# Editing a nanobody against a Bifidobacterium helix-turn-helix protein

The target was a helix-turn-helix domain-containing protein from Bifidobacterium.

Target sequence: MPNTKHAALLTIQEVASVANVSESTVKRWIASGELPRIKLGRRKPNRVRDNRPVRLRIKDVAKLIGATLEDIQTALAGTTGASK

Starting nanobody, numbered sequentially along the chain: QVQLQESGGGLVQAGGSLRLSCTYSGQTSSIFYMGWFRQAPGKERETVATISWRSGSTQYADAVKGRFTISRDNAKDTVYLEMNSLKPEDTAVYYCASREISRGGGLSYNWGQGTQVTVSS

Predicted starting complex, target first:
């Protein structure tokens, strides 16, 4: 089993769910710089667009919406099974 | 947006206690959290304590942990900051604020006017 104390990275969909907002709203937070993004994997040279998957750190999300890490982890436990 | 009004500030001796009140009115459906912030002369405004709107979870700055308590009374539309064991370094203007999602999806603070707390040595 993965180590649960590892810093969690969230998808845009997961952030939208835990913050109770639309994915479009989360994308606006990323675009405005309110929520720092992480691109997974190596940047591919010679690509016009950087299409790597976007992830958000759980700590940045917690700070943004004023939730504790425990609040977000509890919400994620409820959404992880549903996202499959 | 909410409208916020602070009260309860004043002059108190070191080791003393005060309770600040923040009465809120208007639409609260867009609030992520409310909190207390403070700004001492020549310093940046800093977070003191927050309370999550949805869960009620509380968070505190290290400098006030164990001495201050944030709470919310929905029947009175009020958020409180109980301040105990006050120190001269707690002297500041204290602001109530709400963190809200705006209509365009951006995030904003809605601030009260502030209340002075002065702790004499």
């Amino acid at each position: 089993m993965p180590n649960t104390k590892h810093a969690a990275l969230l998808t845009i969909q997961e952030v939208a769910s835990v913050a109770n907002v639309s994915e479009s709203t989360v994308k606006r937070w990323i675009a405005s710089g309110e929520l720092p993004r992480i691109k997974l994997g190596r940047r591919k040279p010679n690509r016009v667009r950087d299409n790597r998957p976007v992830r958000l750190r759980i700590k940045d999300v917690a700070k943004l919406i004023g939730a504790t890490l425990e609040d977000i982890q509890t919400a994620l436990a409820g959404t992880t099974g549903a996202s499959k | 947006q909410v409208q916020l009004q602070e009260s309860g500030g004043g002059l108190v001796q070191a080791g003393g206690s005060l309770r600040l009140s923040c009465t809120y009115s208007g639409q609260t459906s867009s609030i992520f959290y409310m909190g207390w912030f403070r700004q001492a002369p020549g310093k940046e405004r800093e977070t003191v304590a927050t309370i999550s709107w949805r869960s009620g979870s509380t968070q505190y700055a290290d400098a006030v942990k164990g001495r201050f308590t944030i709470s919310r009374d929905n029947a009175k539309d009020t958020v409180y900051l109980e301040m105990n064991s006050l120190k001269p370094e707690d002297t500041a203007v204290y602001y109530c604020a709400s963190r809200e999602i705006s209509r365009g999806g951006g995030l904003s603070y809605n601030w009260g006017q502030g209340t002075q707390v002065t702790v004499s040595s």

All structures and effects on binding described here were computed, and none was tested experimentally.

Step 1. Gly106Leu added a side chain in the nanobody's CDR3 loop, where the glycine only grazed target Trp29. The edit was predicted to be strongly deleterious, and the starting design remained the current lead. The variant could not be placed reliably on the target. Leucine may have suited this spot poorly, but there were no dependable contacts to show why.

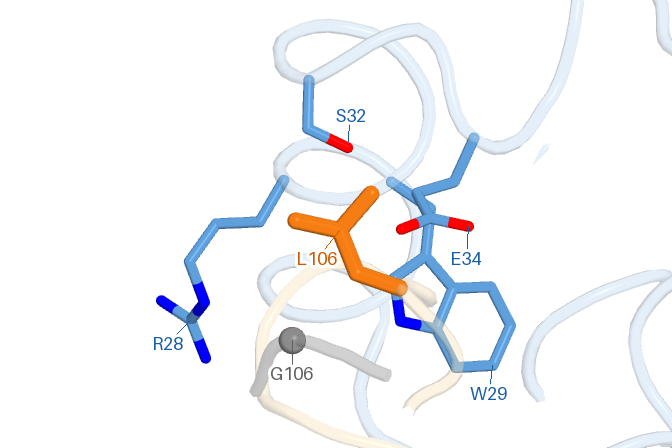
Gly106Leu overlaid on the earlier pose near target Arg28, Trp29 and Glu34, with the old side chain gray, the new one orange and target residues blue. Throughout, dashed lines are the polar contacts of just the one model drawn; the text goes by what most predictions agree on, which may be fewer bonds.

Step 2. Phe32Trp/Gly105Ser changed two loops. In CDR1, Phe32 rested against target Ala19, Trp29 and Ile65, while in CDR3 the backbone of Gly105 hydrogen-bonded to target Trp29. The pair was predicted to be highly deleterious and was dropped. No trustworthy binding geometry emerged. The larger ring might have crowded the hydrophobic patch, though its effect could not be separated from the serine's.

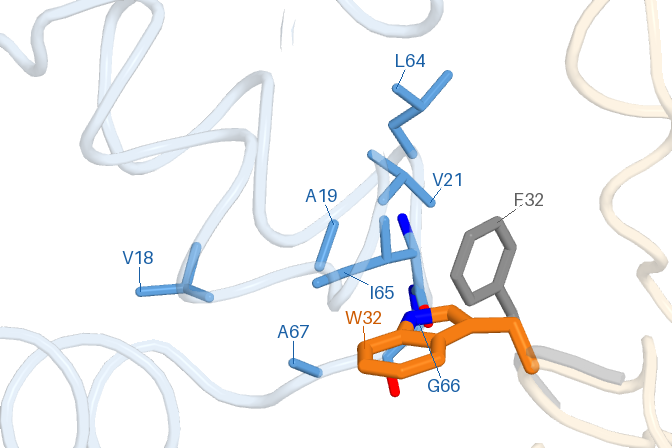
Phe32Trp overlaid on the earlier pose, with target Ala19, Val21 and Ile65 nearby.

Step 3. Tyr33Asn replaced a CDR1 ring that lay against target Ile65 and Gly66, where a helix gives way to a loop. A strongly deleterious effect was predicted, so the tyrosine stayed. The modeled placement became uncertain, plausibly because a short, polar amide could not cover the surface that the ring had.

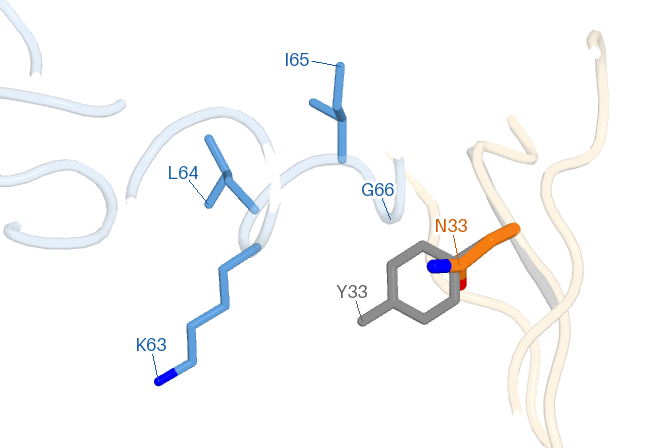
Tyr33Asn overlaid on the earlier pose beside target Leu64, Ile65 and Gly66.

Step 4. Tyr33Ile put a branched hydrocarbon in place of the same ring over target Ile65 and Gly66. This was also predicted to be very deleterious, and it was discarded. Again the complex had no dependable arrangement. Hydrophobicity alone seemed insufficient, suggesting that tyrosine's shape or reach mattered.

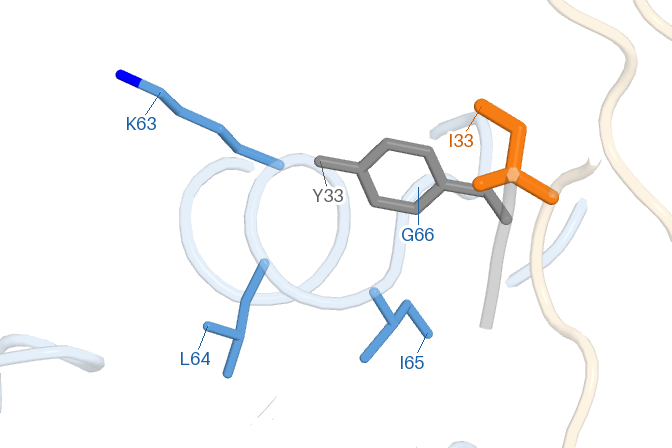
Tyr33Ile near target Leu64, Ile65 and Gly66.

Step 5. Ser55Trp enlarged a CDR2 residue that hydrogen-bonded to target Asp71. The edit was predicted to be beneficial, and the variant became the current lead. The tryptophan gave up that bond but nestled against target Val18, Ile65, Ala67 and Asp71. Burying this largely nonpolar patch probably repaid the loss of a small polar contact.

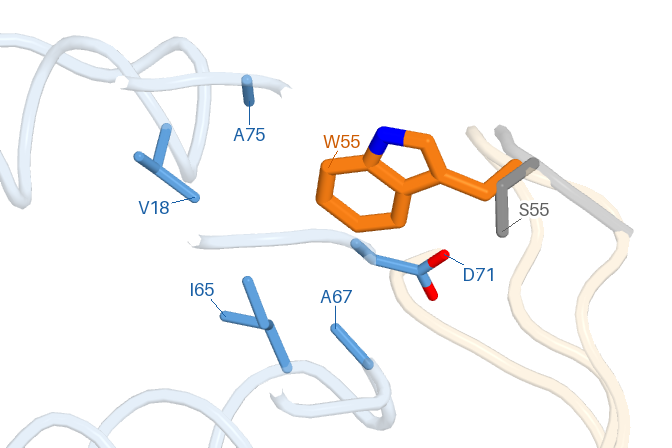
Ser55Trp among target Val18, Ile65, Ala67, Asp71 and Ala75.

Step 6. Tyr33Leu/Leu107Tyr removed the ring over target Ile65 and Gly66 and replaced a CDR3 leucine that touched target Trp29, Glu34 and Leu64. Together they were predicted to be strongly deleterious, and neither was kept. Leu33 reached only Gly66, and Tyr107 no longer met Trp29. Nanobody Arg54 gained a hydrogen bond to the target's Ser17 backbone, but Phe32 lost target Ala19, and Gln59 lost its bonds to the target backbone at Gly66 and Ala67. The interface appeared to have shifted, with either edit a possible cause.

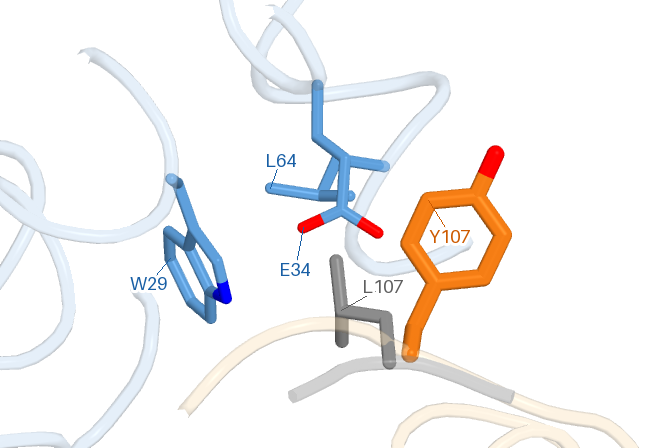
Leu107Tyr beside target Trp29, Glu34 and Leu64.

Step 7. Phe32Val/Tyr33Phe shrank the side chain contacting target Ala19, Trp29 and Ile65 and removed the hydroxyl from its neighbor over Ile65 and Gly66. The prediction was deleterious, leaving the current lead unchanged. Phe33 preserved the tyrosine's contacts, Val32 kept only Ile65, and nanobody Arg54 picked up the bond to the target's Ser17 backbone. Either thinner packing or the missing hydroxyl could have been responsible.

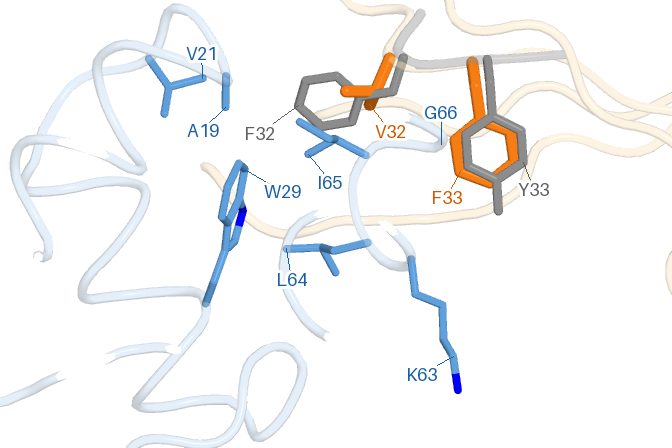
Phe32Val/Tyr33Phe with target Ala19, Trp29, Ile65 and Gly66.

Step 8. Ser57Asp/Gly105Asp altered a CDR2 serine that hydrogen-bonded to target Asp71 and the glycine whose backbone bonded to target Trp29. Predicted to be severely deleterious, the pair was set aside. The variant found no convincing position on the target. Repulsion between the new Asp57 and target Asp71 was a reasonable suspect, although Asp105 may also have contributed.

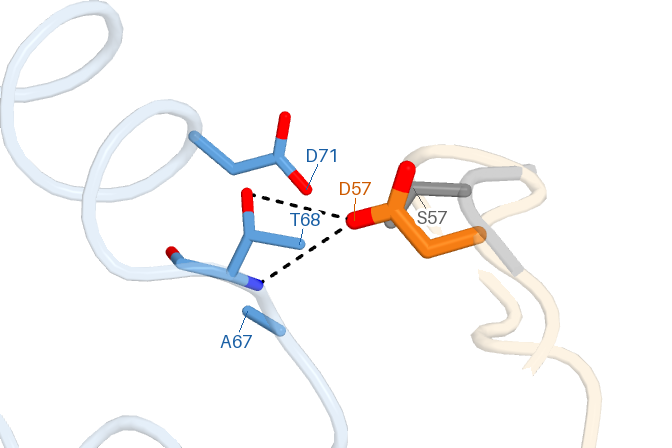
Ser57Asp near target Ala67, Thr68 and Asp71.

Step 9. Phe32Ala/Ile101Val trimmed the ring against target Ala19, Trp29 and Ile65, along with a CDR3 isoleucine that brushed target Val21, Thr25 and Trp29. The combination was predicted to be deleterious and was not carried forward. Val101 settled against Trp29, while Ala32 retained only Ile65. Shortening both side chains may have left too little nonpolar surface buried.

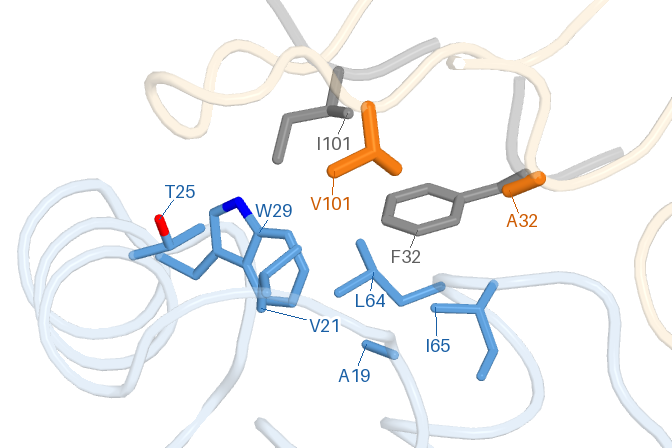
Phe32Ala/Ile101Val with target Ala19, Val21, Thr25, Trp29 and Ile65.

Step 10. Phe32Leu/Ser52Asn exchanged that same ring on target Ala19, Trp29 and Ile65 and lengthened a CDR2 serine that skimmed target Gly66 and Asp71. A beneficial effect was predicted, and both edits joined Trp55 in the current lead. Asn52 lay against Gly66 and hydrogen-bonded to the target backbone at Ile65 and Gly66, a natural role for an amide at a helix end. Leu32 touched only Ile65, as valine and alanine had. The new bonds were thus an appealing explanation, but neither edit was tried alone.

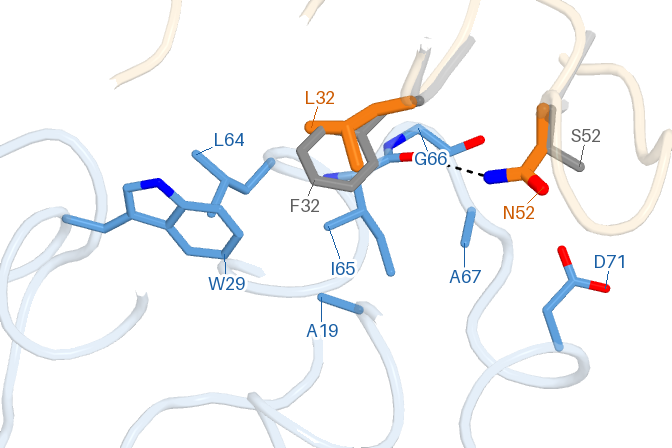
Phe32Leu/Ser52Asn with target Ala19, Trp29, Ile65 and Gly66.

Step 11. Tyr33Leu, now by itself, replaced the ring on target Ile65 and Gly66. It was predicted to be strongly deleterious, and tyrosine was retained. Leucine still touched both residues, and new contacts formed from nanobody Asn52 to target Ala67, Arg99 to the Leu64 backbone, and Ile101 to Val21. However, Asn52 lost its bond to the target's Gly66 backbone, and nanobody Gln59 left target Thr68. The ring may have helped hold CDR2 in register with this target loop.

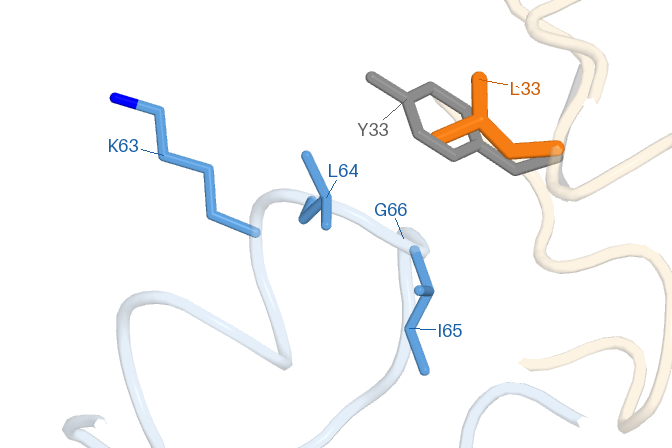
Tyr33Leu beside target Leu64, Ile65 and Gly66.

Step 12. Arg99Lys changed a CDR3 residue that formed a salt bridge with target Glu34. The swap was predicted to be neutral, so the current lead kept arginine. Lysine hydrogen-bonded to the target's Leu64 backbone instead. The salt bridge itself seemed dispensable when another long, positive side chain found a polar partner.

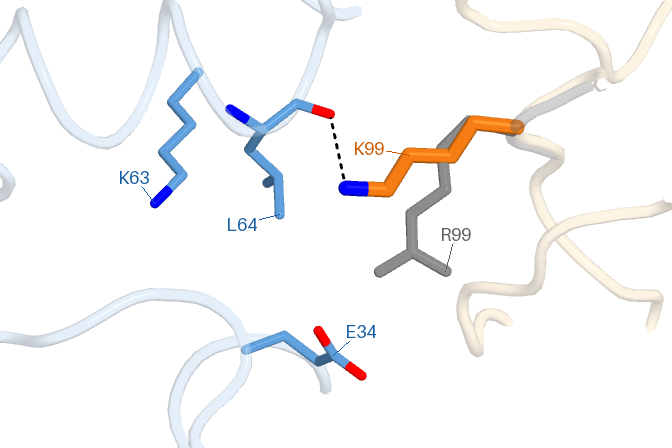
Arg99Lys near target Glu34, Lys63 and Leu64.

Step 13. Gly104Thr/Gly105Asn added side chains to CDR3 glycines whose backbones hydrogen-bonded to target Arg28 and Trp29, respectively. The predicted effect was neutral, and the edits were not adopted. Both bonds survived, and Asn105 also leaned on target Thr25. Because the bonds came from the main chain, they apparently did not require glycine.

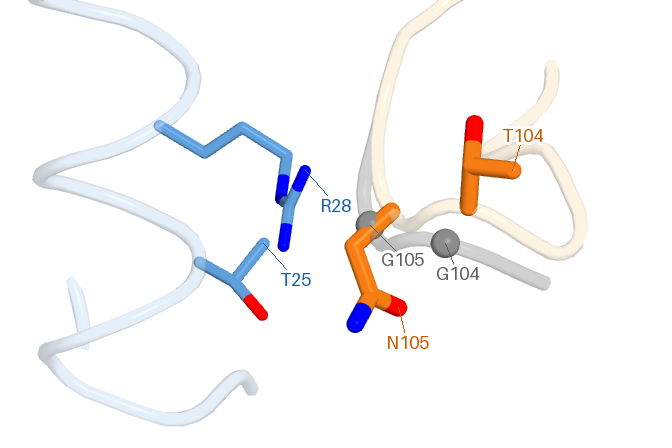
Gly104Thr/Gly105Asn with target Thr25 and Arg28.

Step 14. Arg99Asn put a short, uncharged residue in place of the salt bridge partner of target Glu34. This was predicted to be deleterious, and arginine stayed. Asn99 made only glancing contact with target Leu64, although the backbone of nanobody Leu107 gained a hydrogen bond to Glu34. Set beside the lysine result, this suggested a need for length, positive charge or both.

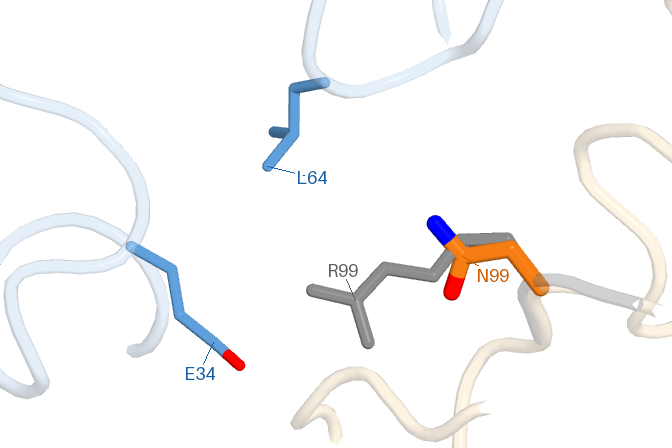
Arg99Asn near target Glu34 and Leu64.

Step 15. Gly106Phe placed a ring where the glycine lightly touched target Arg28 and Trp29. It was predicted to be neutral and was left out. The phenylalanine rested against Arg28, so bulk could evidently be accommodated. The contacts did not explain why leucine had fared so much worse, though that edit was made on a different lead.

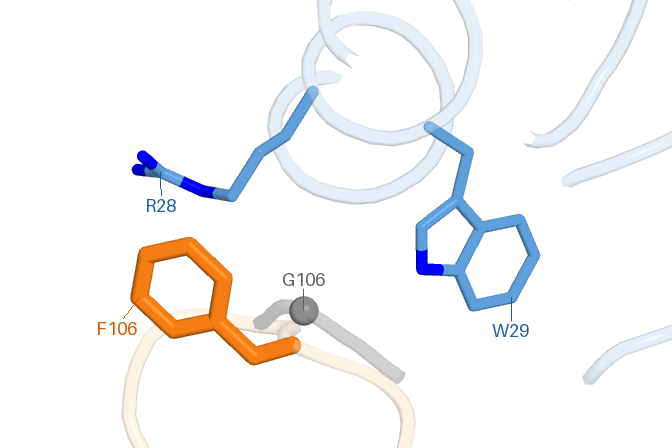
Gly106Phe beside target Arg28 and Trp29.

Step 16. Gly104Ala added a methyl group to the residue whose backbone bonded to target Arg28. The prediction was again neutral, and the current lead stood. The hydrogen bond gave way to a faint contact with Arg28, suggesting that it had contributed little.

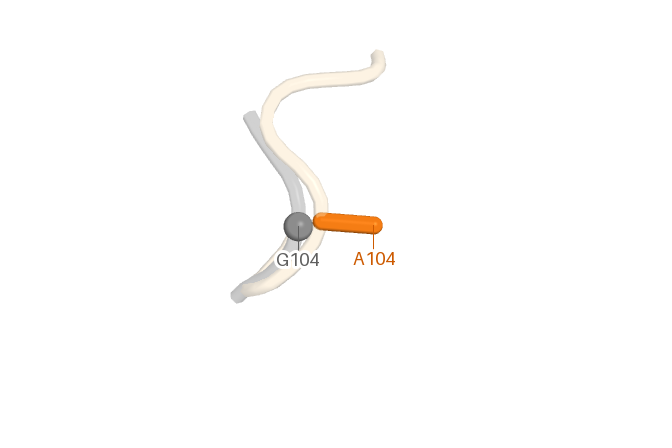
Close-up of Gly104Ala, with no target residue near enough to be drawn.

The best design overall came from step 10 and carried Phe32Leu/Ser52Asn/Ser55Trp. It was predicted to bind far better than the starting nanobody, with moderate confidence in the modeled interface.

Final nanobody: QVQLQESGGGLVQAGGSLRLSCTYSGQTSSILYMGWFRQAPGKERETVATINWRWGSTQYADAVKGRFTISRDNAKDTVYLEMNSLKPEDTAVYYCASREISRGGGLSYNWGQGTQVTVSS

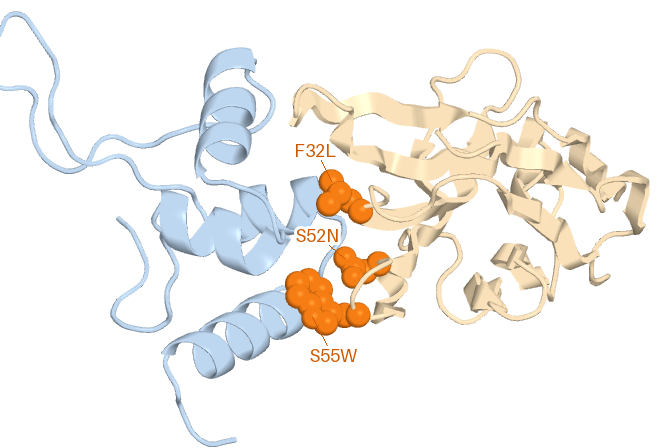
The final complex, with the target pale blue, the nanobody pale orange and the side chains that differ from the start as orange spheres.

The predictions favored a binder built around the target's Ile65 and the loop after it. On the nanobody, that meant tyrosine at 33 over Ile65 and Gly66, a large aromatic at 55 covering the patch from Val18 to Ala67, and the pairing of Leu32 with a backbone-bonding Asn52. Polar Arg54, Ser57 and Gln59 added modeled hydrogen bonds to the target's Val18 backbone, Asp71 and loop backbone, respectively. In CDR3, a long, positive side chain was preferred at 99, while hydrophobic Ile101 and Leu107 covered target Trp29. Positions 104 to 106 accepted some side chains without predicted gain.

The clearest things to avoid were nonaromatic residues at 33, a short, uncharged residue at 99 and, at least in the starting design, leucine at 106. Paired edits gave less certain warnings against very small or very large side chains at 32, tyrosine at 107, and a negative charge at 57 facing target Asp71.